Design review of a minibinder against a Thermoleophilia glutathione S-transferase N-terminal domain-containing protein

The binder covered a target surface made of an exposed tryptophan and proline, an arginine-rich patch, and a helix bearing both aliphatic and acidic side chains.

Target sequence: MSHPRLFHRWKCPWCAAARQAAGNVEAPVAFVEVPRNRVDRDELEAVSGQRRVPVLVDGDTVVVGSQRIVRHFYATYGDDSFTRSIAELDLEIAALETIERPILDG

Starting binder, 94 residues: DEEEEEEELDEDELMEKMFEAVTELLKAAQDGDEKRMLKQFKRMKRLMKRNPDFSIEEVLELMFFVQRNNPDIPHNTAFAVKIFKRFMSFLANN

Modelled complex:
């Protein structure tokens, strides 16, 4: 299978967090830049069911949102030094999951 | 007043302005400064009104990003959620 693909934009701060995490664990990621406007992101919607970035496609796994993507990189490619970061990310992810509503809009 | 004008914004410009507003919101909240918090709530509402594709959960994601990347703001998930819930209450009442 090819490298994980990170759908991103350079100016997006959430995407910057995902790119930094990939660098921190030296994950071999292919960057796929999406169009500036959400309405033009047809490929992204086809793979993830929504049009926001970042999105990581790693094999059969599709990961949406910067916190989940950073956690994925640290859990999959990192070592024990990332354990505390994963615990903090789990708190953030739990908070985000209590407010997520538009997951069926795609 | 010298508040930001309500112009059409692309997504990159929206993100920059929301980042600034959220940063100032969290600083005001840390200081207990209700007037400064209200100013940023209003600014954020105007930005979101101009850009209906920007979702409310993106505000909380941005708060977490700001906490991780600004040394003047403690990284405290529960605090960010508290301030986020106050913003949601502000939106419901305005």
């Amino acid at each position: 299978m090819s490298h994980p693909r990170l759908f991103h934009r350079w100016k997006c701060p959430w995407c910057a967090a995902a790119r930094q995490a990939a660098g921190n664990v030296e994950a071999p990621v292919a960057f796929v830049e999406v169009p500036r406007n959400r309405v033009d992101r047809d490929e992204l919607e086809a793979v993830s069911g929504q049009r926001r970035v970042p999105v990581l496609v790693d094999g059969d796994t599709v990961v949406v949102g910067s916190q989940r993507i950073v956690r994925h990189f640290y859990a999959t490619y990192g070592d024990d030094s990332f354990t505390r970061s994963i615990a903090e990310l789990d708190l953030e992810i739990a908070a985000l999951e209590t407010i997520e509503r538009p997951i069926l809009d795609g | 007043d010298e508040e930001e004008e309500e112009e059409e914004l692309d997504e990159d410009e929206l993100m920059e302005k929301m980042f600034e507003a959220v940063t100032e919101l969290l600083k005001a909240a840390q200081d207990g400064d209700e007037k400064r918090m209200l100013k940023q709530f209003k600014r954020m509402k105007r930005l979101m009104k101009r850009n209906p594709d920007f979702s409310i959960e993106e505000v909380l994601e941005l708060m977490f990003f700001v906490q991780r990347n600004n040394p003047d703001i403690p990284h405290n998930t529960a605090f960010a959620v508290k301030i986020f819930k106050r913003f949601m209450s502000f939106l419901a009442n305005n």

At the start, binder helix 3 lay across target P13, W14, A95, L96 and I99. Binder D10, E11 and D12 paired with target R9, R36, R38 and R41, while binder R68 and H75 engaged target E92.

All structures were predicted, and every outcome came from comparing computed interfaces, without any measurement. Each variant carried replacements in the parent, the best binder up to that point, and these were kept only if the variant improved on it.

1. The binder with E61->A/F64->N was predicted to underperform the parent by a wide margin. Binder E61 had rested against target W14 and L96, and binder F64 against target E92, A95 and L96. The variant could not be placed reliably on the target. The smaller side chains probably removed central packing, though their separate effects were unknown.

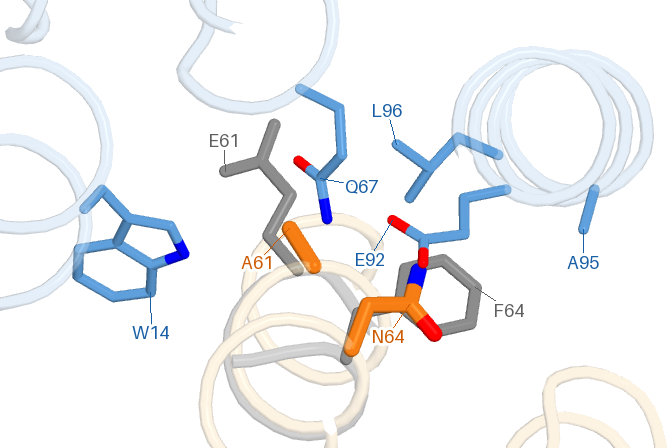
E61->A/F64->N beside target W14, E92 and L96, with old side chains gray, new ones orange and target residues blue. Only one of the repeated predictions is pictured each time, with dashes for its possible hydrogen bonds; the discussion ignores those that don't recur across predictions.

2. Following E57->T/E58->Q, the complex showed improved predicted binding, and the variant became the parent. Binder T57 kept the contact with target I99 and added E100. Binder Q58 gave up a salt bridge to target R38 and contact with R52, but formed a backbone hydrogen bond to W14. Removing a negative charge near target E100 may have helped, as may a new salt bridge from binder D53 to target R38.

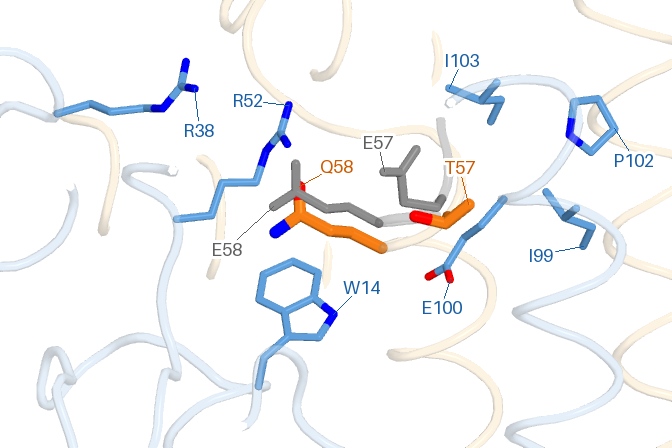
E57->T/E58->Q with target W14, R38, R52, I99 and E100.

3. K27->E/L60->V/F65->Y likely left complex formation about unaffected, as modelled. Binder position 27 made no lasting target contact with either charge. Binder V60 kept target L96 and added I99, while binder Y65 met target A17 just as phenylalanine had.

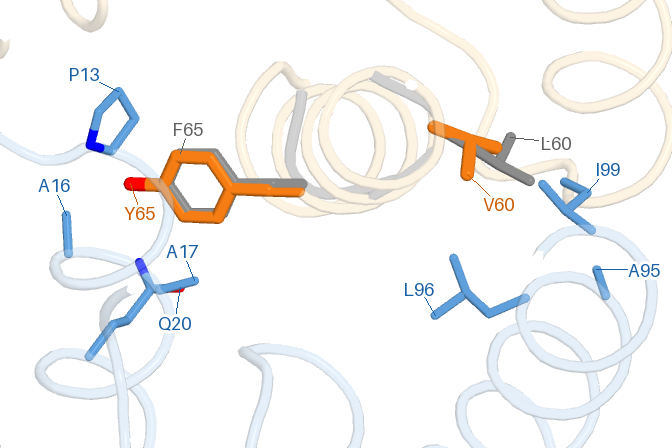
L60->V/F65->Y with target A17, L96 and I99.

4. The change was E11->D/L62->I/F64->L, and the predicted hold on the target was looser. The shorter binder D11 lost the salt bridge to target R41. Binder L64 retained target E92 and L96 but no longer reached Q67, and binder I62 stayed on target W14. Reduced reach at binder position 11 or 64 was a plausible cause.

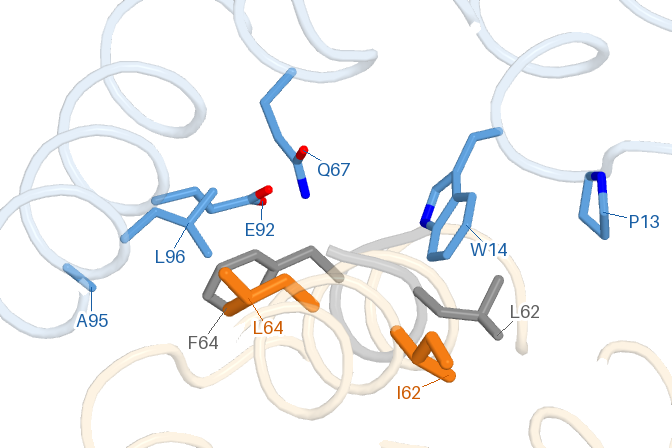
L62->I/F64->L with target W14, Q67, E92 and L96.

5. The binder with M15->T/F65->Y/F84->A was predicted to outbind the parent and took its place. Binder T15 touched target P13 as well as W14, and binder Y65 spread from target A17 onto P13 and A16. The small binder A84 only grazed target I99, which binder I56 and M88 now contacted. Tyrosine had brought no evident gain in variant 3, so any benefit may have depended on the accompanying replacements.

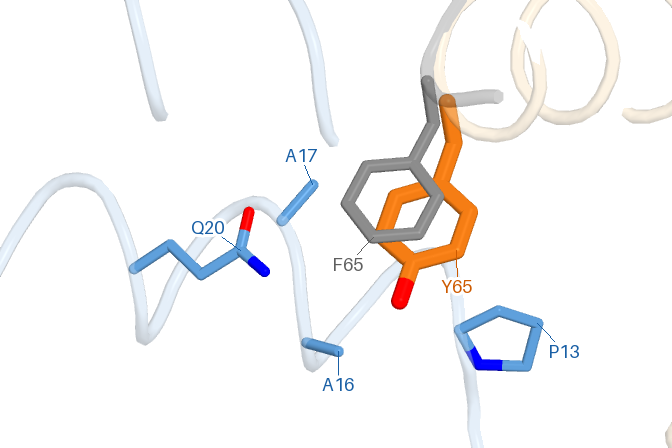
F65->Y with target P13, A16, A17 and Q20.

6. Following D10->S/L62->R/Y65->F, the complex showed severely impaired binding in the prediction. Binder S10 lost the salt bridge to target R36, and binder F65 kept only target A17. Binder L62 had covered target P13 and W14, whereas arginine hardly reached W14. A charged side chain probably suited this nonpolar patch poorly, although that effect was not isolated.

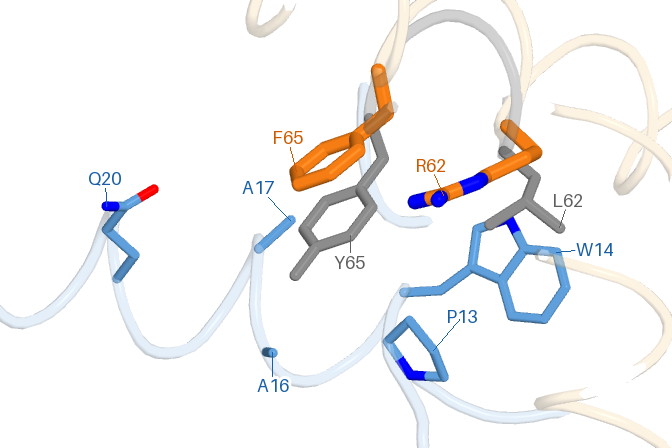
L62->R/Y65->F with target P13, W14, A16 and A17.

7. D12->F/E61->L/M88->F was predicted to disfavor complex formation strongly. Binder F12 stayed against target K11 but lost the salt bridge to R9. Binder L61 and F88 kept their predecessors' nonpolar partners, yet the binder shifted, and its D10 and E11 parted from target R36 and R41. The retained packing apparently could not make up for the lost charge pairs.

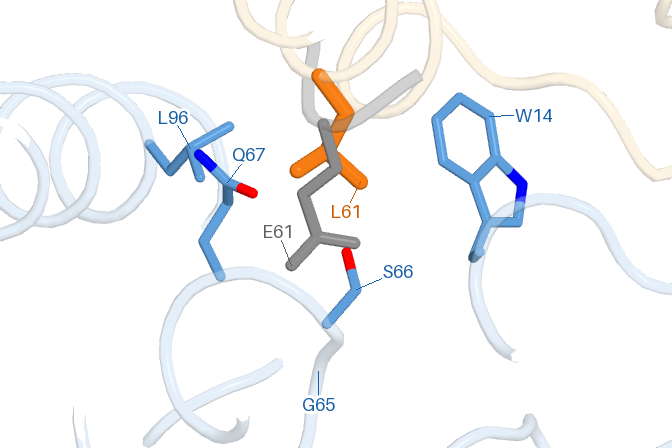
E61->L with target W14, Q67 and L96.

8. The change was D53->W/M88->Y, and the computed hold was much looser. Binder D53 had lain against target R38 and R52, forming a salt bridge with R38, whereas tryptophan merely leaned on R38. Binder Y88 almost lost target I99, and binder E11 lost its pairing with target R41. The arginine patch seemed to prefer a carboxylate to a large ring.

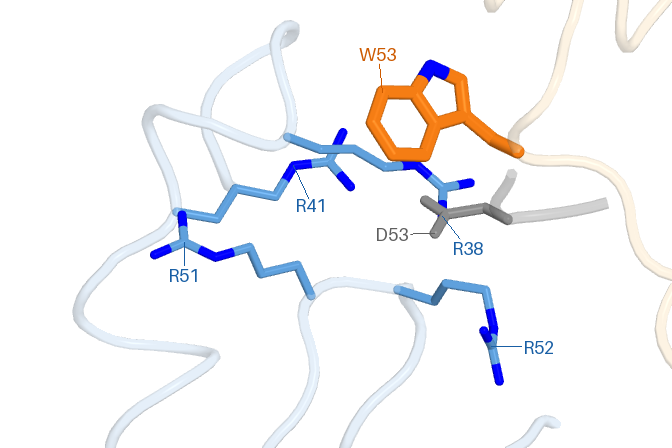
D53->W with target R38, R41 and R52.

9. The binder with D53->F/A84->L was predicted to underperform the parent. Binder F53 touched target R38 without the salt bridge or the R52 contact. Binder L84 reached target I99, but binder L60 and M88 came away from it. This again suggested a need for aspartate at binder position 53, though neither aromatic replacement was tested alone.

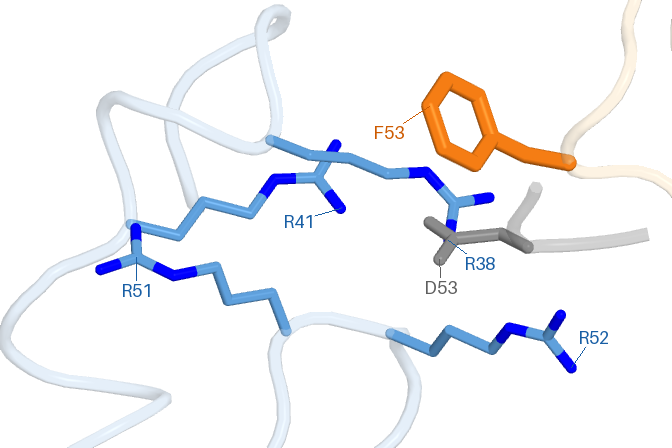
D53->F with target R38, R41 and R52.

10. Following Q58->E/Y65->F, the modelled complex showed impaired binding. Binder E58 kept its contacts with target W14 and gained a salt bridge to R52, which lost contact with binder D53. Binder F65 still covered target P13, A16 and A17. These contacts did not readily explain the decline.

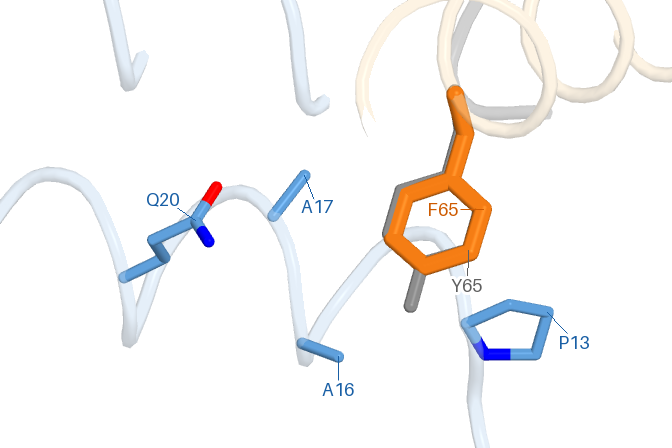
Y65->F with target P13, A16, A17 and Q20.

11. F64->W/V81->F/A84->M likely left predicted complex formation about the same. Binder W64 added target A95, and binder F81 settled on target A95 and I99, where valine had only brushed A95. Binder M84 had no stable partner, and binder L60 lost target I99. The target helix appeared to accommodate larger rings, with no net gain in this combination.

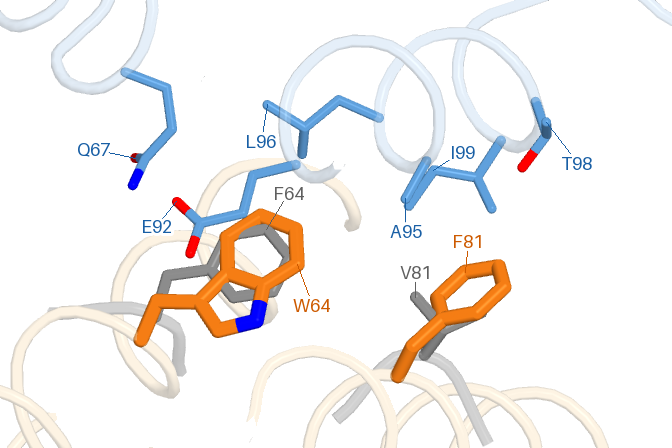
F64->W/V81->F with target Q67, E92, A95, L96 and I99.

12. The change was E5->G/S55->T/I56->V/M88->H, and the predicted hold was tighter, making this variant the parent. Binder T55 gained a hydrogen bond to target E100, as did the backbones of binder V56 and T57. Binder H88 exchanged methionine's packing against target I99 for a hydrogen bond to its backbone and contact with E100. Binder E61 also bonded to target S66, while binder position 5 stayed outside the interface. The new polar network probably explained the gain.

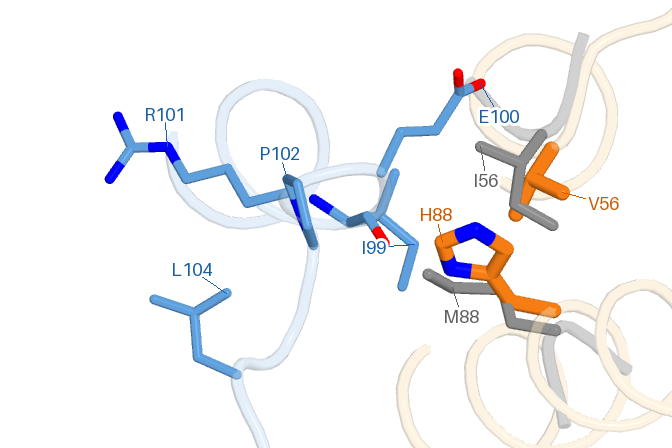
I56->V/M88->H with target I99, E100 and R101.

13. The binder with N51->L/T77->S was expected to underperform the parent. Binder position 51 had no persistent target contact before or after. Binder S77 hydrogen-bonded to target E92, which threonine had scarcely met, but binder T55 and V56 lost their bonds to target E100. That indirect loss may have outweighed the local gain.

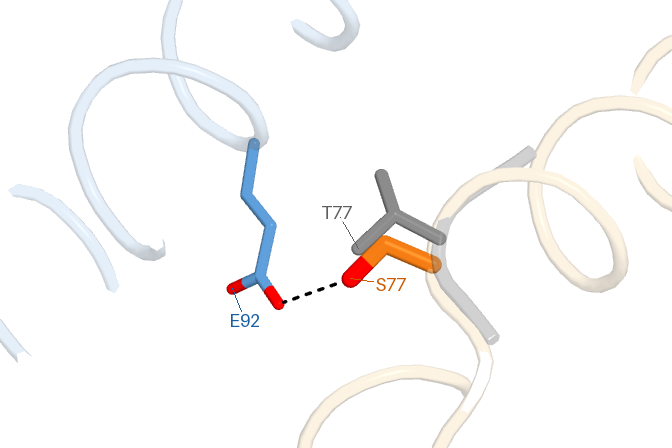
T77->S with target E92.

14. Following V56->K/E61->T/F64->M/R68->H, the complex showed greatly impaired predicted binding. Binder positions 55 to 57 lost hydrogen bonds to target E100. The shorter binder T61 bonded to target W14 instead of S66 and Q67, and binder M64 lost target Q67. Binder H68 traded salt bridges with target E88 and E92 for a hydrogen bond to E92. Any of these losses could have contributed.

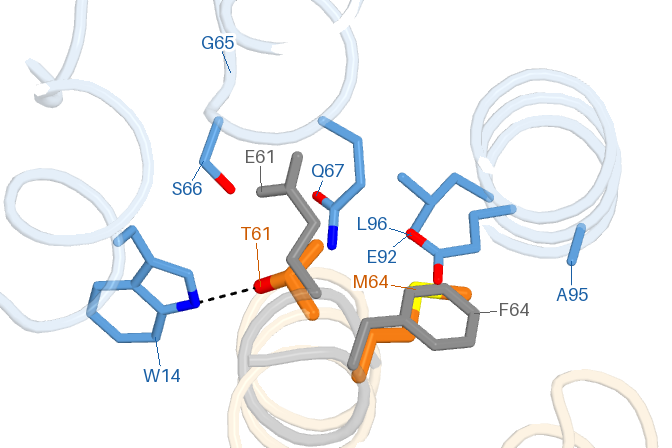
E61->T/F64->M with target W14, S66, Q67, E92 and L96.

15. T55->N/Q58->H/E61->M/R68->K was computed to disfavor complex formation heavily. Binder N55 let go of target E100, and binder H58 hydrogen-bonded to target R52 instead of W14. Binder M61 kept target W14 and L96 but lacked the carboxylate for bonding to S66 and Q67. Binder K68 paired only with target E92. Similar bulk seemed a poor substitute for well-placed polar groups.

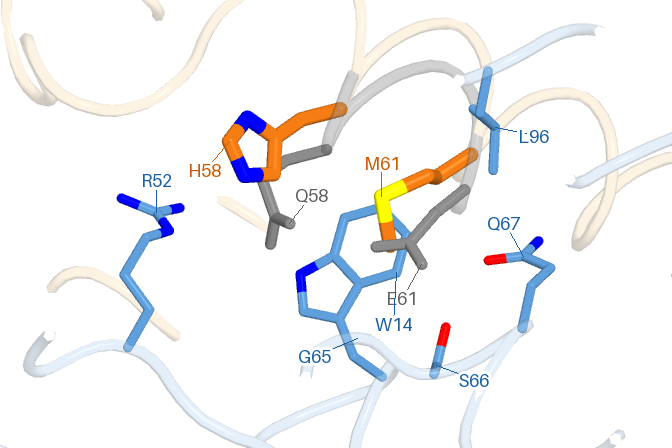
Q58->H/E61->M with target W14, R52, S66, Q67 and L96.

16. The change was V56->K/L62->F/V81->F/A84->E, and the modelled hold was far looser. Binder K56 and T55 lost target E100, while binder F62 kept target W14 but lost P13. Binder F81 gained packing against target A95, and the charged binder E84 largely withdrew from the nonpolar target I99. Binder F54 also left target W14, perhaps displaced by the new ring at binder position 62.

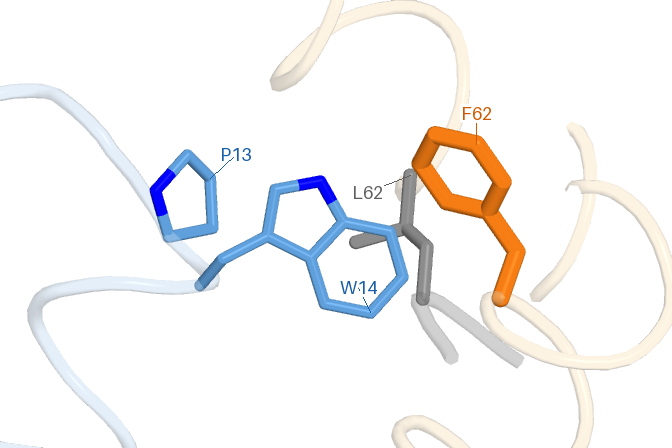
L62->F with target P13 and W14.

17. The binder with Q58->L/L62->F/H75->P was predicted to fall far short of the parent. Binder L58 lost the backbone hydrogen bond to target W14 and most contact with W14 and R52. Binder F62 again missed target P13, and binder P75 could not reproduce histidine's hydrogen bond to target E92. The binder moved and lost bonds to target E100, suggesting disruption well beyond the replaced sites.

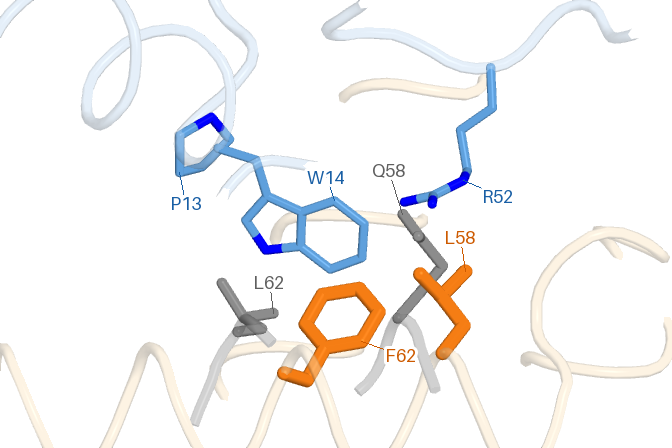
Q58->L/L62->F with target P13, W14 and R52.

18. Following D10->E/N51->Q/V56->K, the complex showed sharply impaired computed binding. Binder E10 lost target R36 despite keeping its charge, and binder position 51 remained out of contact. Binder K56 formed no salt bridge with target E100, and binder positions 55 to 57 lost hydrogen bonds to it. Every variant with this lysine had fared badly, implicating it without isolating it.

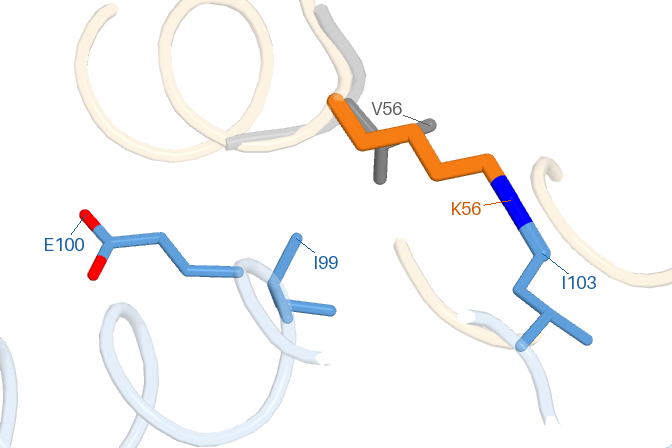
V56->K with target I99, E100 and I103.

19. D12->N/L62->I likely disfavored complex formation, by a large predicted margin. The neutral binder N12 exchanged the salt bridge to target R9 for a hydrogen bond to the K11 backbone and contact with C12. Binder I62 kept target W14 but lost P13. The binder shifted, and its T55 and V56 released target E100. Charge at binder position 12, branching at 62, or both may have helped set its placement.

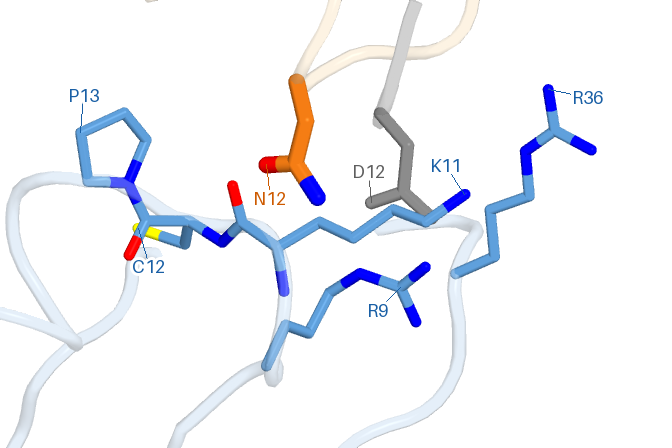
D12->N with target R9, K11 and C12.

The best design was variant 12, which combined the replacements of variants 2, 5 and 12. It had a confidently modelled interface and was predicted to bind far better than the starting binder.

Final binder: DEEEGEEELDEDELTEKMFEAVTELLKAAQDGDEKRMLKQFKRMKRLMKRNPDFTVTQVLELMFYVQRNNPDIPHNTAFAVKIAKRFHSFLANN

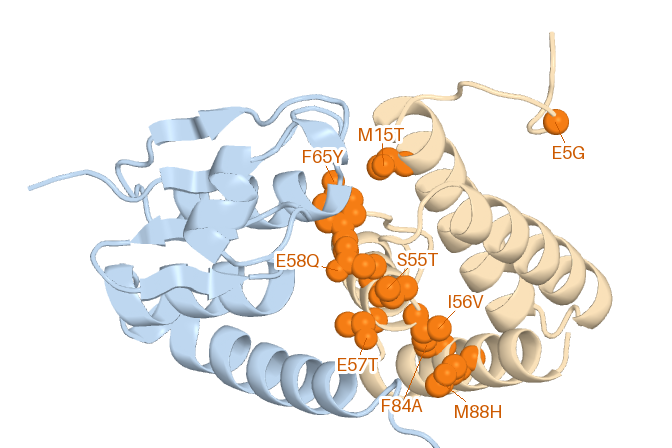
The whole final complex, with the target pale blue, the binder pale orange and side chains that differ from the start as orange spheres.

Overall, the predictions favored a closely fitted nonpolar center. Binder T15 and L62 covered target P13 and W14, binder Y65 lay over target P13, A16 and A17, and an aromatic ring at binder position 64 met target L96. Binder Q58 and E61 combined packing against target W14 with hydrogen bonding.

Around that center, they favored acidic binder residues at 10, 11, 12 and 53 facing the target's arginines, binder R68 facing target E88 and E92, and binder H75 bonding to target E92. Compact binder T55, V56 and T57, together with H88, supplied hydrogen bonds to the target loop at I99 and E100.

The predictions argued against neutralizing those binder acids, changing their length at 10 or 11, placing lysine at 56, or replacing Q58, E61 or L62 with the side chains tried. Because replacements always came in groups, each preference for a single position remained an inference.